Mutating an antibody Fv against a Mesorhizobium DUF465 protein

The target is a DUF465 domain-containing protein from Mesorhizobium, possibly just one domain of it: MSDQDQTEIRLEFAKLKQEHADFDAAINAMIAMACDPLQIQRMKKKKLVIKDRLAKLEDRMIPDIIA

The starting Fv is: VH: EVQLVESGPGLVQPSQSLSITCTVSGFPLSREPIHWVRQSPGKGLEWLGVILPFNITYYNAAFISRLSITKDNSKSQVFFKMNSLQPNDTAVYYCDRYSVFTLSIDYWGQGTLVTVSA VL: DVLMTQSPLSLPVSLGDQASISCRSSQTLSSKYGNNALEWYLQKPGQSPKLLIYKASNRAYGVPDRFSGSGSGTDFTLKISRVEAEDLGVYYCFQTMSGQATFGGGTKLEIK

Folding the sequences together gives this model.
């Protein structure tokens, strides 16, 4: 896998980490407003999909440390 | 540091629309809800609505027919619009930050006075 | 449709007195997540309201320990163990439920 491929993976990972944090903030705010439990569940499902994608991208990243 | 600054027209004629811009700094508007609250001598504090991440909005049921809250995250601005104002809508209007960490309103703007002439 | 009732409407005190302010809701404020979604705010004359207590009993940053909140469900209390001059003003409770929010009517803490 090329250095350019690794750069693209790391950029997508950073983007998804931001989206995960944004969904987390939205879920917490909806809980605080005691919003519809089904709507909160749909948001949690979207957050979980992002978490699974982060795990798959993390498996493809080459560690910076080379012995 | 967290700041919220309301900018409104001051004086509004009866039956006209009110537009207030809330400019925020010191936090990411994309992640923190903004509440709108007004205060009048006769009614005290009244919650008007909130805009959440992803532009999810909730309005006080008494105002939902004439109230619209929108935002532009890139400009750090929240826009409040209320139609069909009457003299009893005279109040100080606040935009307030909701902290998702403490689950409470932790910063209030200075407020902007809106007077609806009789 | 949650109604918030504060009592008393006015609470005259001498400095150093204990003060107690009540807030009652028409519906339970306990959430599925176990929170009591009840906050207390103080508005001093000429100022914006400031947060004192969140989740019924947690003091906000910088709030003195003479302020304490208690209660759950529908009955909530704010206590001030020794009133100081800077504590004077109007106290409001605030709740959120089902995508709606409501302030109580306020309690004015003032000198006798």

All structures and binding outcomes here are computed, and none is measured. Numbering runs sequentially along each chain. Binder residues carry VH or VL, and unprefixed residues are the target's.

The Fv sits along an alanine-rich helix and the loop after it. VH R31 forms a salt bridge with D22. In CDR-H2, VH L52, VH P53 and VH F54 cover the helix from D22 to M30, while VH Y58 rests on C35 and hydrogen-bonds to Q39. VH Y98 and VH L103 of CDR-H3 meet A32, VH W47 meets M33, and VL Y33 lies against I31. CDR-L3 hydrogen-bonds to the backbone from A32 to A34. Each step mutates the parent sequence, meaning the best design so far.

VL K32->Q + VL S98->N, placed in the starting sequence, leaves predicted binding about where it was. VL Q32 in CDR-L1 settles against P37, which the lysine only grazed. VL N98 in CDR-L3 keeps the serine's bonds to M33 and A34. These join backbone to backbone, which probably explains why the swap is tolerated. The parent sequence stays.

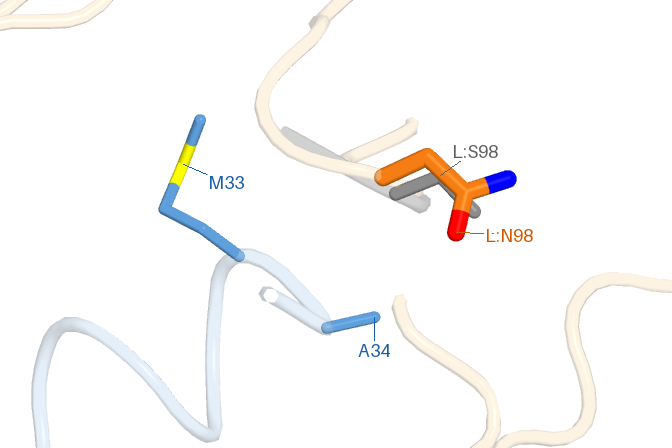
VL S98->N beside M33 and A34, with the old side chain gray, the new one orange and target residues blue. Dashes in these pictures mark polar contacts in a single prediction; some don't hold up in repeat predictions, and the text doesn't count them.

For predicted binding, VH P33->R + VH L52->Y + VL S98->P is strongly detrimental. The variant has no reliable pose, so any explanation rests on the old contacts. VH P33 and VH L52 lie by A29, where bulkier side chains may not fit, and proline at VL 98 removes a backbone NH from a hydrogen-bonding segment. All three are dropped.

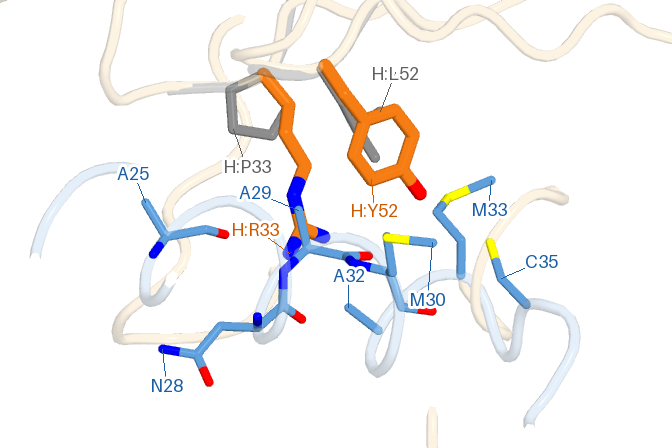
VH L52->Y and VH P33->R near A29, M30 and M33, with the variant overlaid on the earlier pose.

The next step checks VL Y33->V + VL S98->Q, and predicted affinity is flagged as up. VL Q98 preserves both backbone bonds. The smaller VL V33 in CDR-L1 only brushes I31, while VH P53 loses A25 and VH F54 loses A26. These contacts do not explain the gain. The variant becomes the parent sequence.

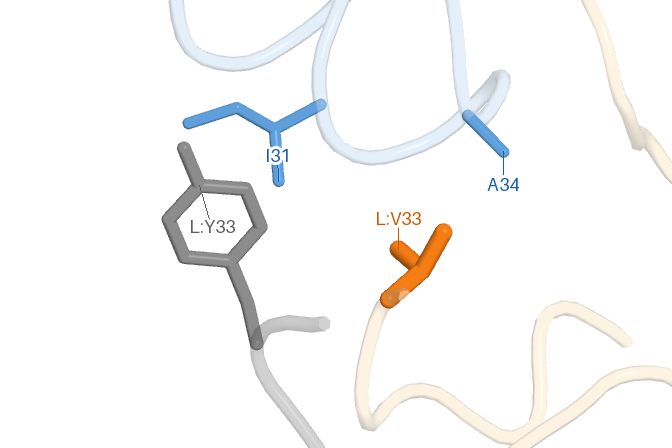
VL Y33->V near I31 and A34, with the old binder overlaid on the new pose.

The VH S30->H + VH F54->L + VL V33->Y variant is a keeper, predicted to bind better. VH H30 in CDR-H1 hydrogen-bonds to Q18, which serine hardly reached. VH L54 retains D22 and F23 and trades E19 for A26, a more natural partner for a nonpolar side chain. The restored VL Y33 covers I31 and I40, and VH H35 picks up M33, though CDR-H3 sheds some helix contacts. Better nonpolar fit may contribute, but no mutation can be credited alone. All three carry forward.

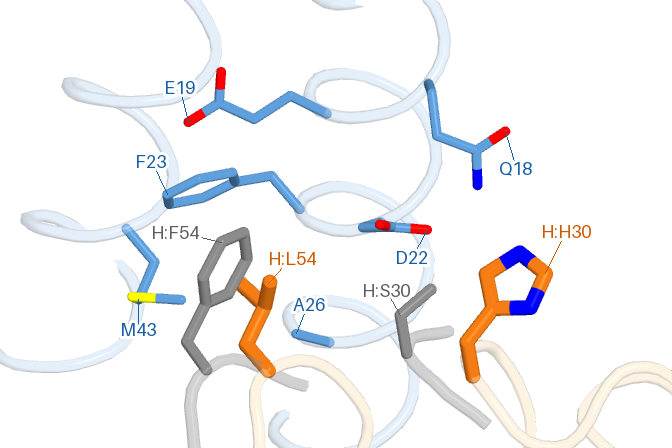
VH F54->L and VH S30->H beside Q18, D22, F23 and A26.

With VL T96->S + VL Q98->K + VL G99->R, CDR-L3 is modified, and predicted affinity falls. Serine gives up the threonine's packing on M33 and its bond to the A32 backbone. VL K98 bonds to M33 but no longer to A34, and VH H35 also leaves M33. VL R99 keeps its backbone bond and adds C35, apparently too little to offset the looser hold on the helix end. The parent sequence stands.

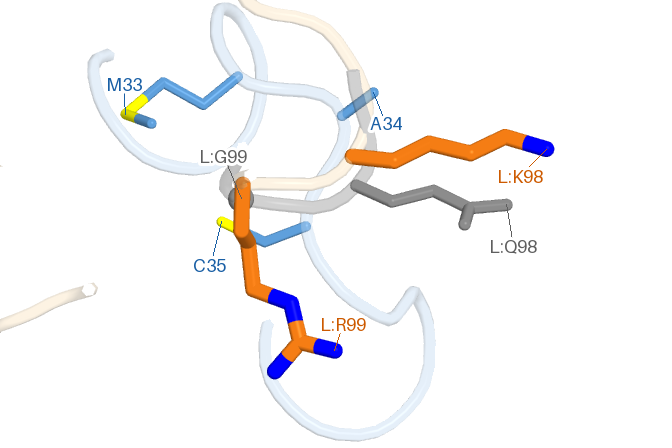
VL Q98->K and VL G99->R beside M33, A34 and C35.

Placing VH R31->V + VH P33->G + VH Y58->F in the parent sequence shifts predicted binding unfavorably. Valine cannot make the D22 salt bridge, and glycine loses the proline's light touch on A29. VH F58 still lies on C35 but lacks the hydroxyl for bonding to Q39. VH H30 gains a bond to D22, yet the two lost polar interactions may outweigh it. None is retained.

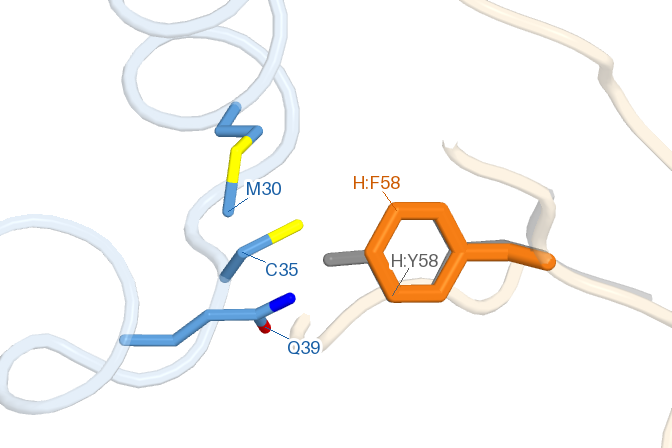
VH Y58->F among M30, C35 and Q39.

In the model, VH L103->H + VL Q98->N + VL Q100->L is beneficial for binding. VH H103 meets A32 as leucine did, and VL N98 maintains both backbone bonds. VL L100 in CDR-L3 has no stable contact, where glutamine skimmed M33. The one addition, VH P33 against A29, does little to explain the improvement. This is the new parent sequence.

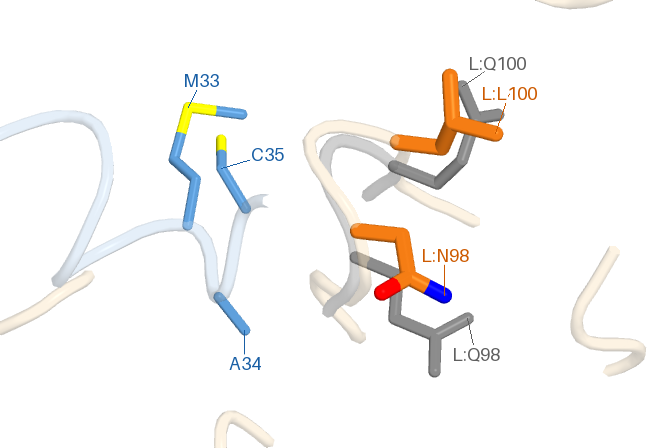
VL Q98->N and VL Q100->L near M33, A34 and C35.

Next comes VH Y98->W + VL N98->H, and the computed affinity is sharply down. The tyrosine packed on A32 and M33 and bonded to the A32 backbone. Tryptophan lies on A29 and A32, losing both M33 and that bond. VL H98 forfeits its two backbone bonds, and contacts with M30 and P37 disappear elsewhere. The larger rings may crowd the helix end from both sides. The pair is discarded.

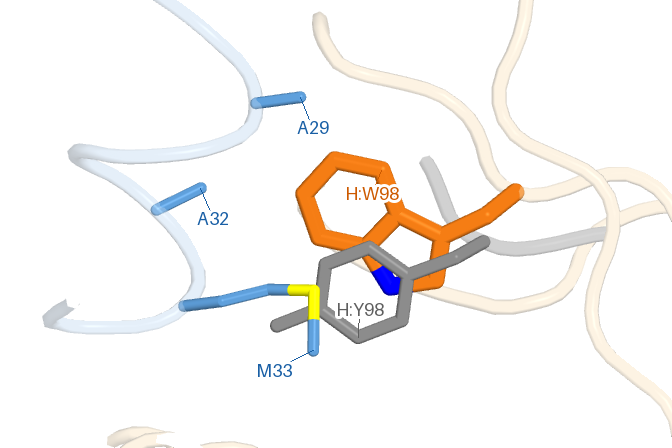
VH Y98->W beside A29, A32 and M33.

The VH R31->M + VH Y98->I + VH V100->W variant is one to drop, with weaker predicted binding. VH M31 keeps the arginine's contact with A25 but has no charge. In CDR-H3, VH W100 exchanges A29 for A25 and N28, adding a backbone hydrogen bond to N28. However, VH I98 lets go of A32 and scarcely reaches M33, and VL N98 loses its M33 bond. Isoleucine, branched close to the backbone, may be the wrong shape here.

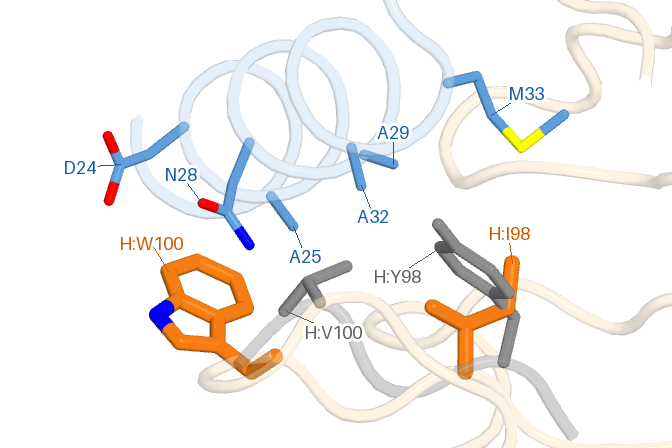
VH V100->W and VH Y98->I along A25, N28, A32 and M33.

When VH I56->V + VH Y58->V + VL K32->W goes in, modelled affinity falls steeply. The two CDR-H2 valines appear too short, losing M30, C35 and Q39. VL W32 keeps P37 and adds I40 and a bond to the C35 backbone, but VL Y33 loses I40, and CDR-L3 loosens around M33. New contacts at the edge seem a poor exchange for these losses. The parent sequence is unchanged.

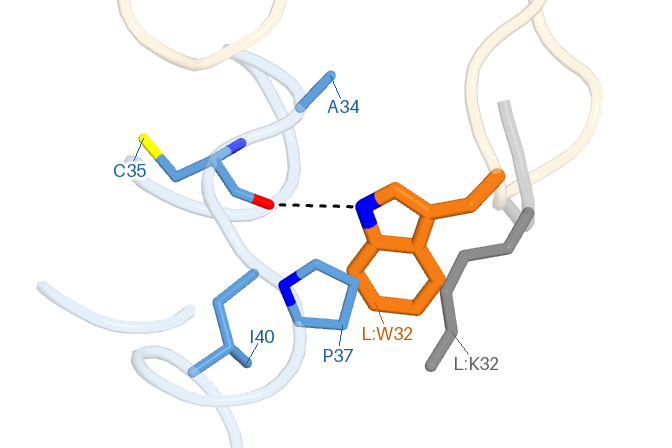
VL K32->W near C35, P37 and I40.

VL Y33->H + VL G99->P, introduced into the parent sequence, leaves predicted binding roughly level. Histidine gives up I31 and I40. Proline has no backbone NH, and VL 99 swaps its M33 bond for packing on C35. Meanwhile VH P33 reaches M33, VH V100 reaches A32, and VH H103 bonds to the A32 backbone, perhaps compensating. Neither mutation is adopted.

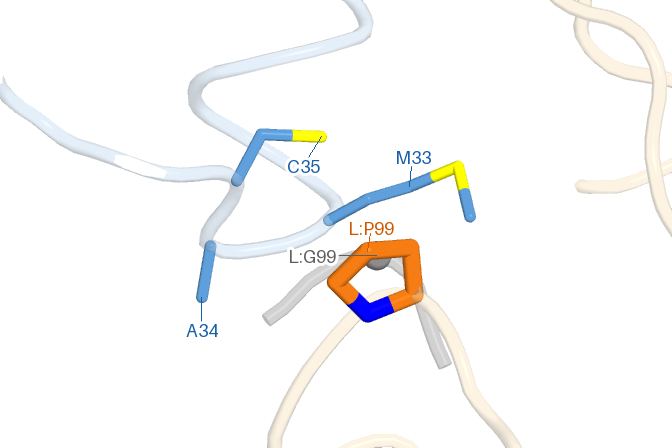
VL G99->P beside M33, A34 and C35.

As far as predicted binding goes, VH R31->E + VH P53->L + VL Y33->F is very detrimental. No dependable pose emerges. Glutamate would put a negative charge near D22 and D24, and leucine may overfill the space where proline lies against A25, A26 and A29. Losing the VL Y33 hydroxyl seems a less likely cause, since valine and histidine were tolerated there. The set is rejected.

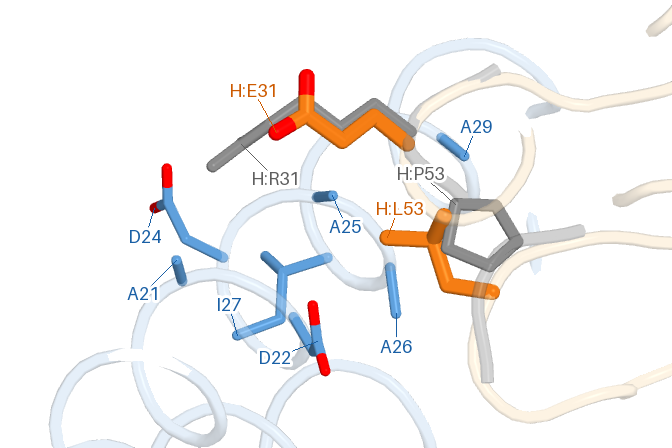
VH P53->L and VH R31->E near D22, D24, A25 and A26, with the variant overlaid on the earlier pose.

The check on VH R31->I + VH L54->N + VL T96->F returns a lower predicted affinity. VH I31 slips back from A25. VH N54 retains D22, F23 and A26 but sets a polar amide against the two nonpolar residues. VL F96 keeps M33 and adds C35, while VH H35 and VH V50 both lose M33, suggesting that the ring disturbs their fit. The parent sequence remains.

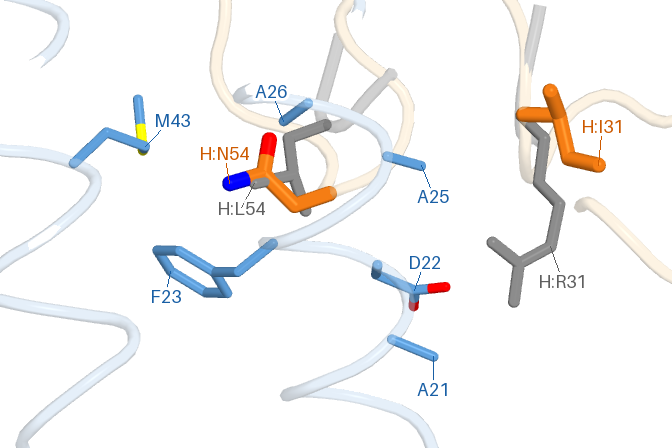
VH L54->N and VH R31->I near D22, F23, A25 and A26.

The VH H30->S + VH Y98->L variant earns its place, with stronger predicted binding. VH H30 was by now only a marginal contact, so reverting it sacrifices little. VH L98 holds A32 and M33 without the tyrosine's hydrogen bond, suggesting that shape matters more here, as tryptophan and isoleucine each failed to hold both. VH R31 regains the D22 salt bridge and meets A21, and VH H103 adds I31, though VL N98 loses its M33 bond. Both mutations enter the parent sequence.

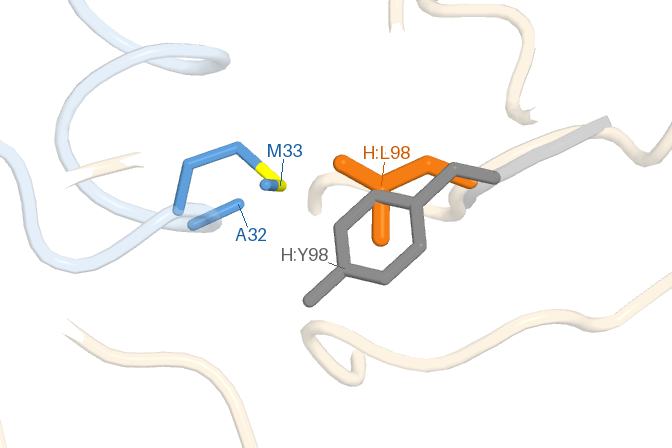
VH Y98->L beside A32 and M33.

Through VH Y58->N + VL A37->M + VL M97->I the binder changes again, and predicted affinity holds steady. VH N58 backs away from C35. This parent already lacks the Q39 bond, which may make the tyrosine easier to spare. VL M37 in CDR-L1 just reaches A32, and VL I97 in CDR-L3 skims M33 and A34 as methionine did. Nothing is carried forward.

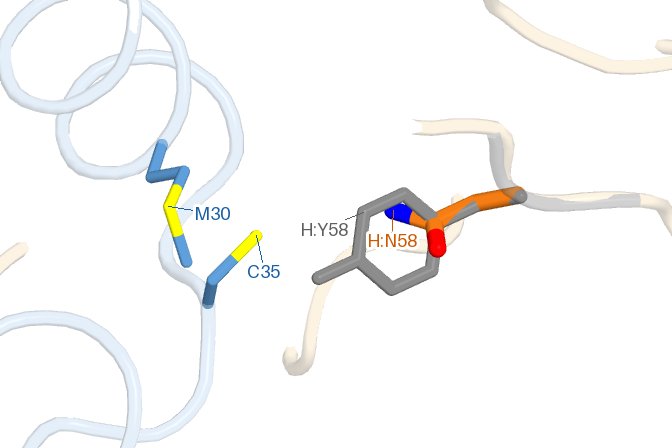
VH Y58->N near M30 and C35.

Adding VH P28->S + VL K32->Q + VL M97->I to the parent sequence leaves modelled binding much as it was. VH 28 in CDR-H1 stays off the target, VL Q32 meets P37 as lysine did, and VL I97 remains peripheral. VH R31 leaves A21 and moves its salt bridge from D22 to D24, so either aspartate may serve. The parent sequence is kept.

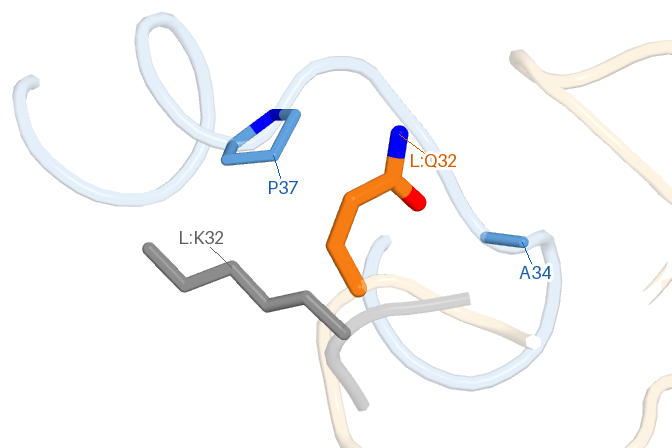
VL K32->Q near A34 and P37.

The best design overall differs from the start by VH F54->L + VH Y98->L + VH L103->H + VL S98->N + VL Q100->L. It has a confident modelled interface and is predicted to bind far better: VH: EVQLVESGPGLVQPSQSLSITCTVSGFPLSREPIHWVRQSPGKGLEWLGVILPLNITYYNAAFISRLSITKDNSKSQVFFKMNSLQPNDTAVYYCDRLSVFTHSIDYWGQGTLVTVSA VL: DVLMTQSPLSLPVSLGDQASISCRSSQTLSSKYGNNALEWYLQKPGQSPKLLIYKASNRAYGVPDRFSGSGSGTDFTLKISRVEAEDLGVYYCFQTMNGLATFGGGTKLEIK

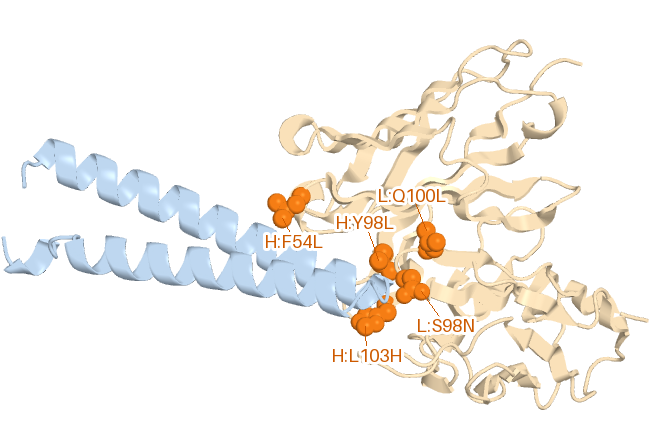
The final complex, with the target pale blue, the binder pale orange and side chains that differ from the start as orange spheres.

The predictions favor close nonpolar packing along the helix and around M33, though every step combines mutations and single-position preferences remain inferences. VH P33, VH L52, VH P53, VH L54 and VH V100 suit the shallow, alanine-rich face. VH L98 and VH H103 cover A32, while VH L98, VH H35, VH V50 and VL T96 surround M33. Arginine is favored at VH 31, near the aspartates, as every variant replacing it fares worse. CDR-L3 supplies backbone bonds to M33 and A34, with serine, asparagine or glutamine accepted at VL 98 and glycine retained at VL 99. VL 32, VL 33 and VL 97 appear more forgiving.

The predictions disfavor extra bulk at VH 33, VH 52 and VH 53, an acid at VH 31, asparagine at VH 54, tryptophan or isoleucine at VH 98, and shortening VH 56 and VH 58 together. Above all, they disfavor changes that loosen the hold on A32 and M33 without replacing it.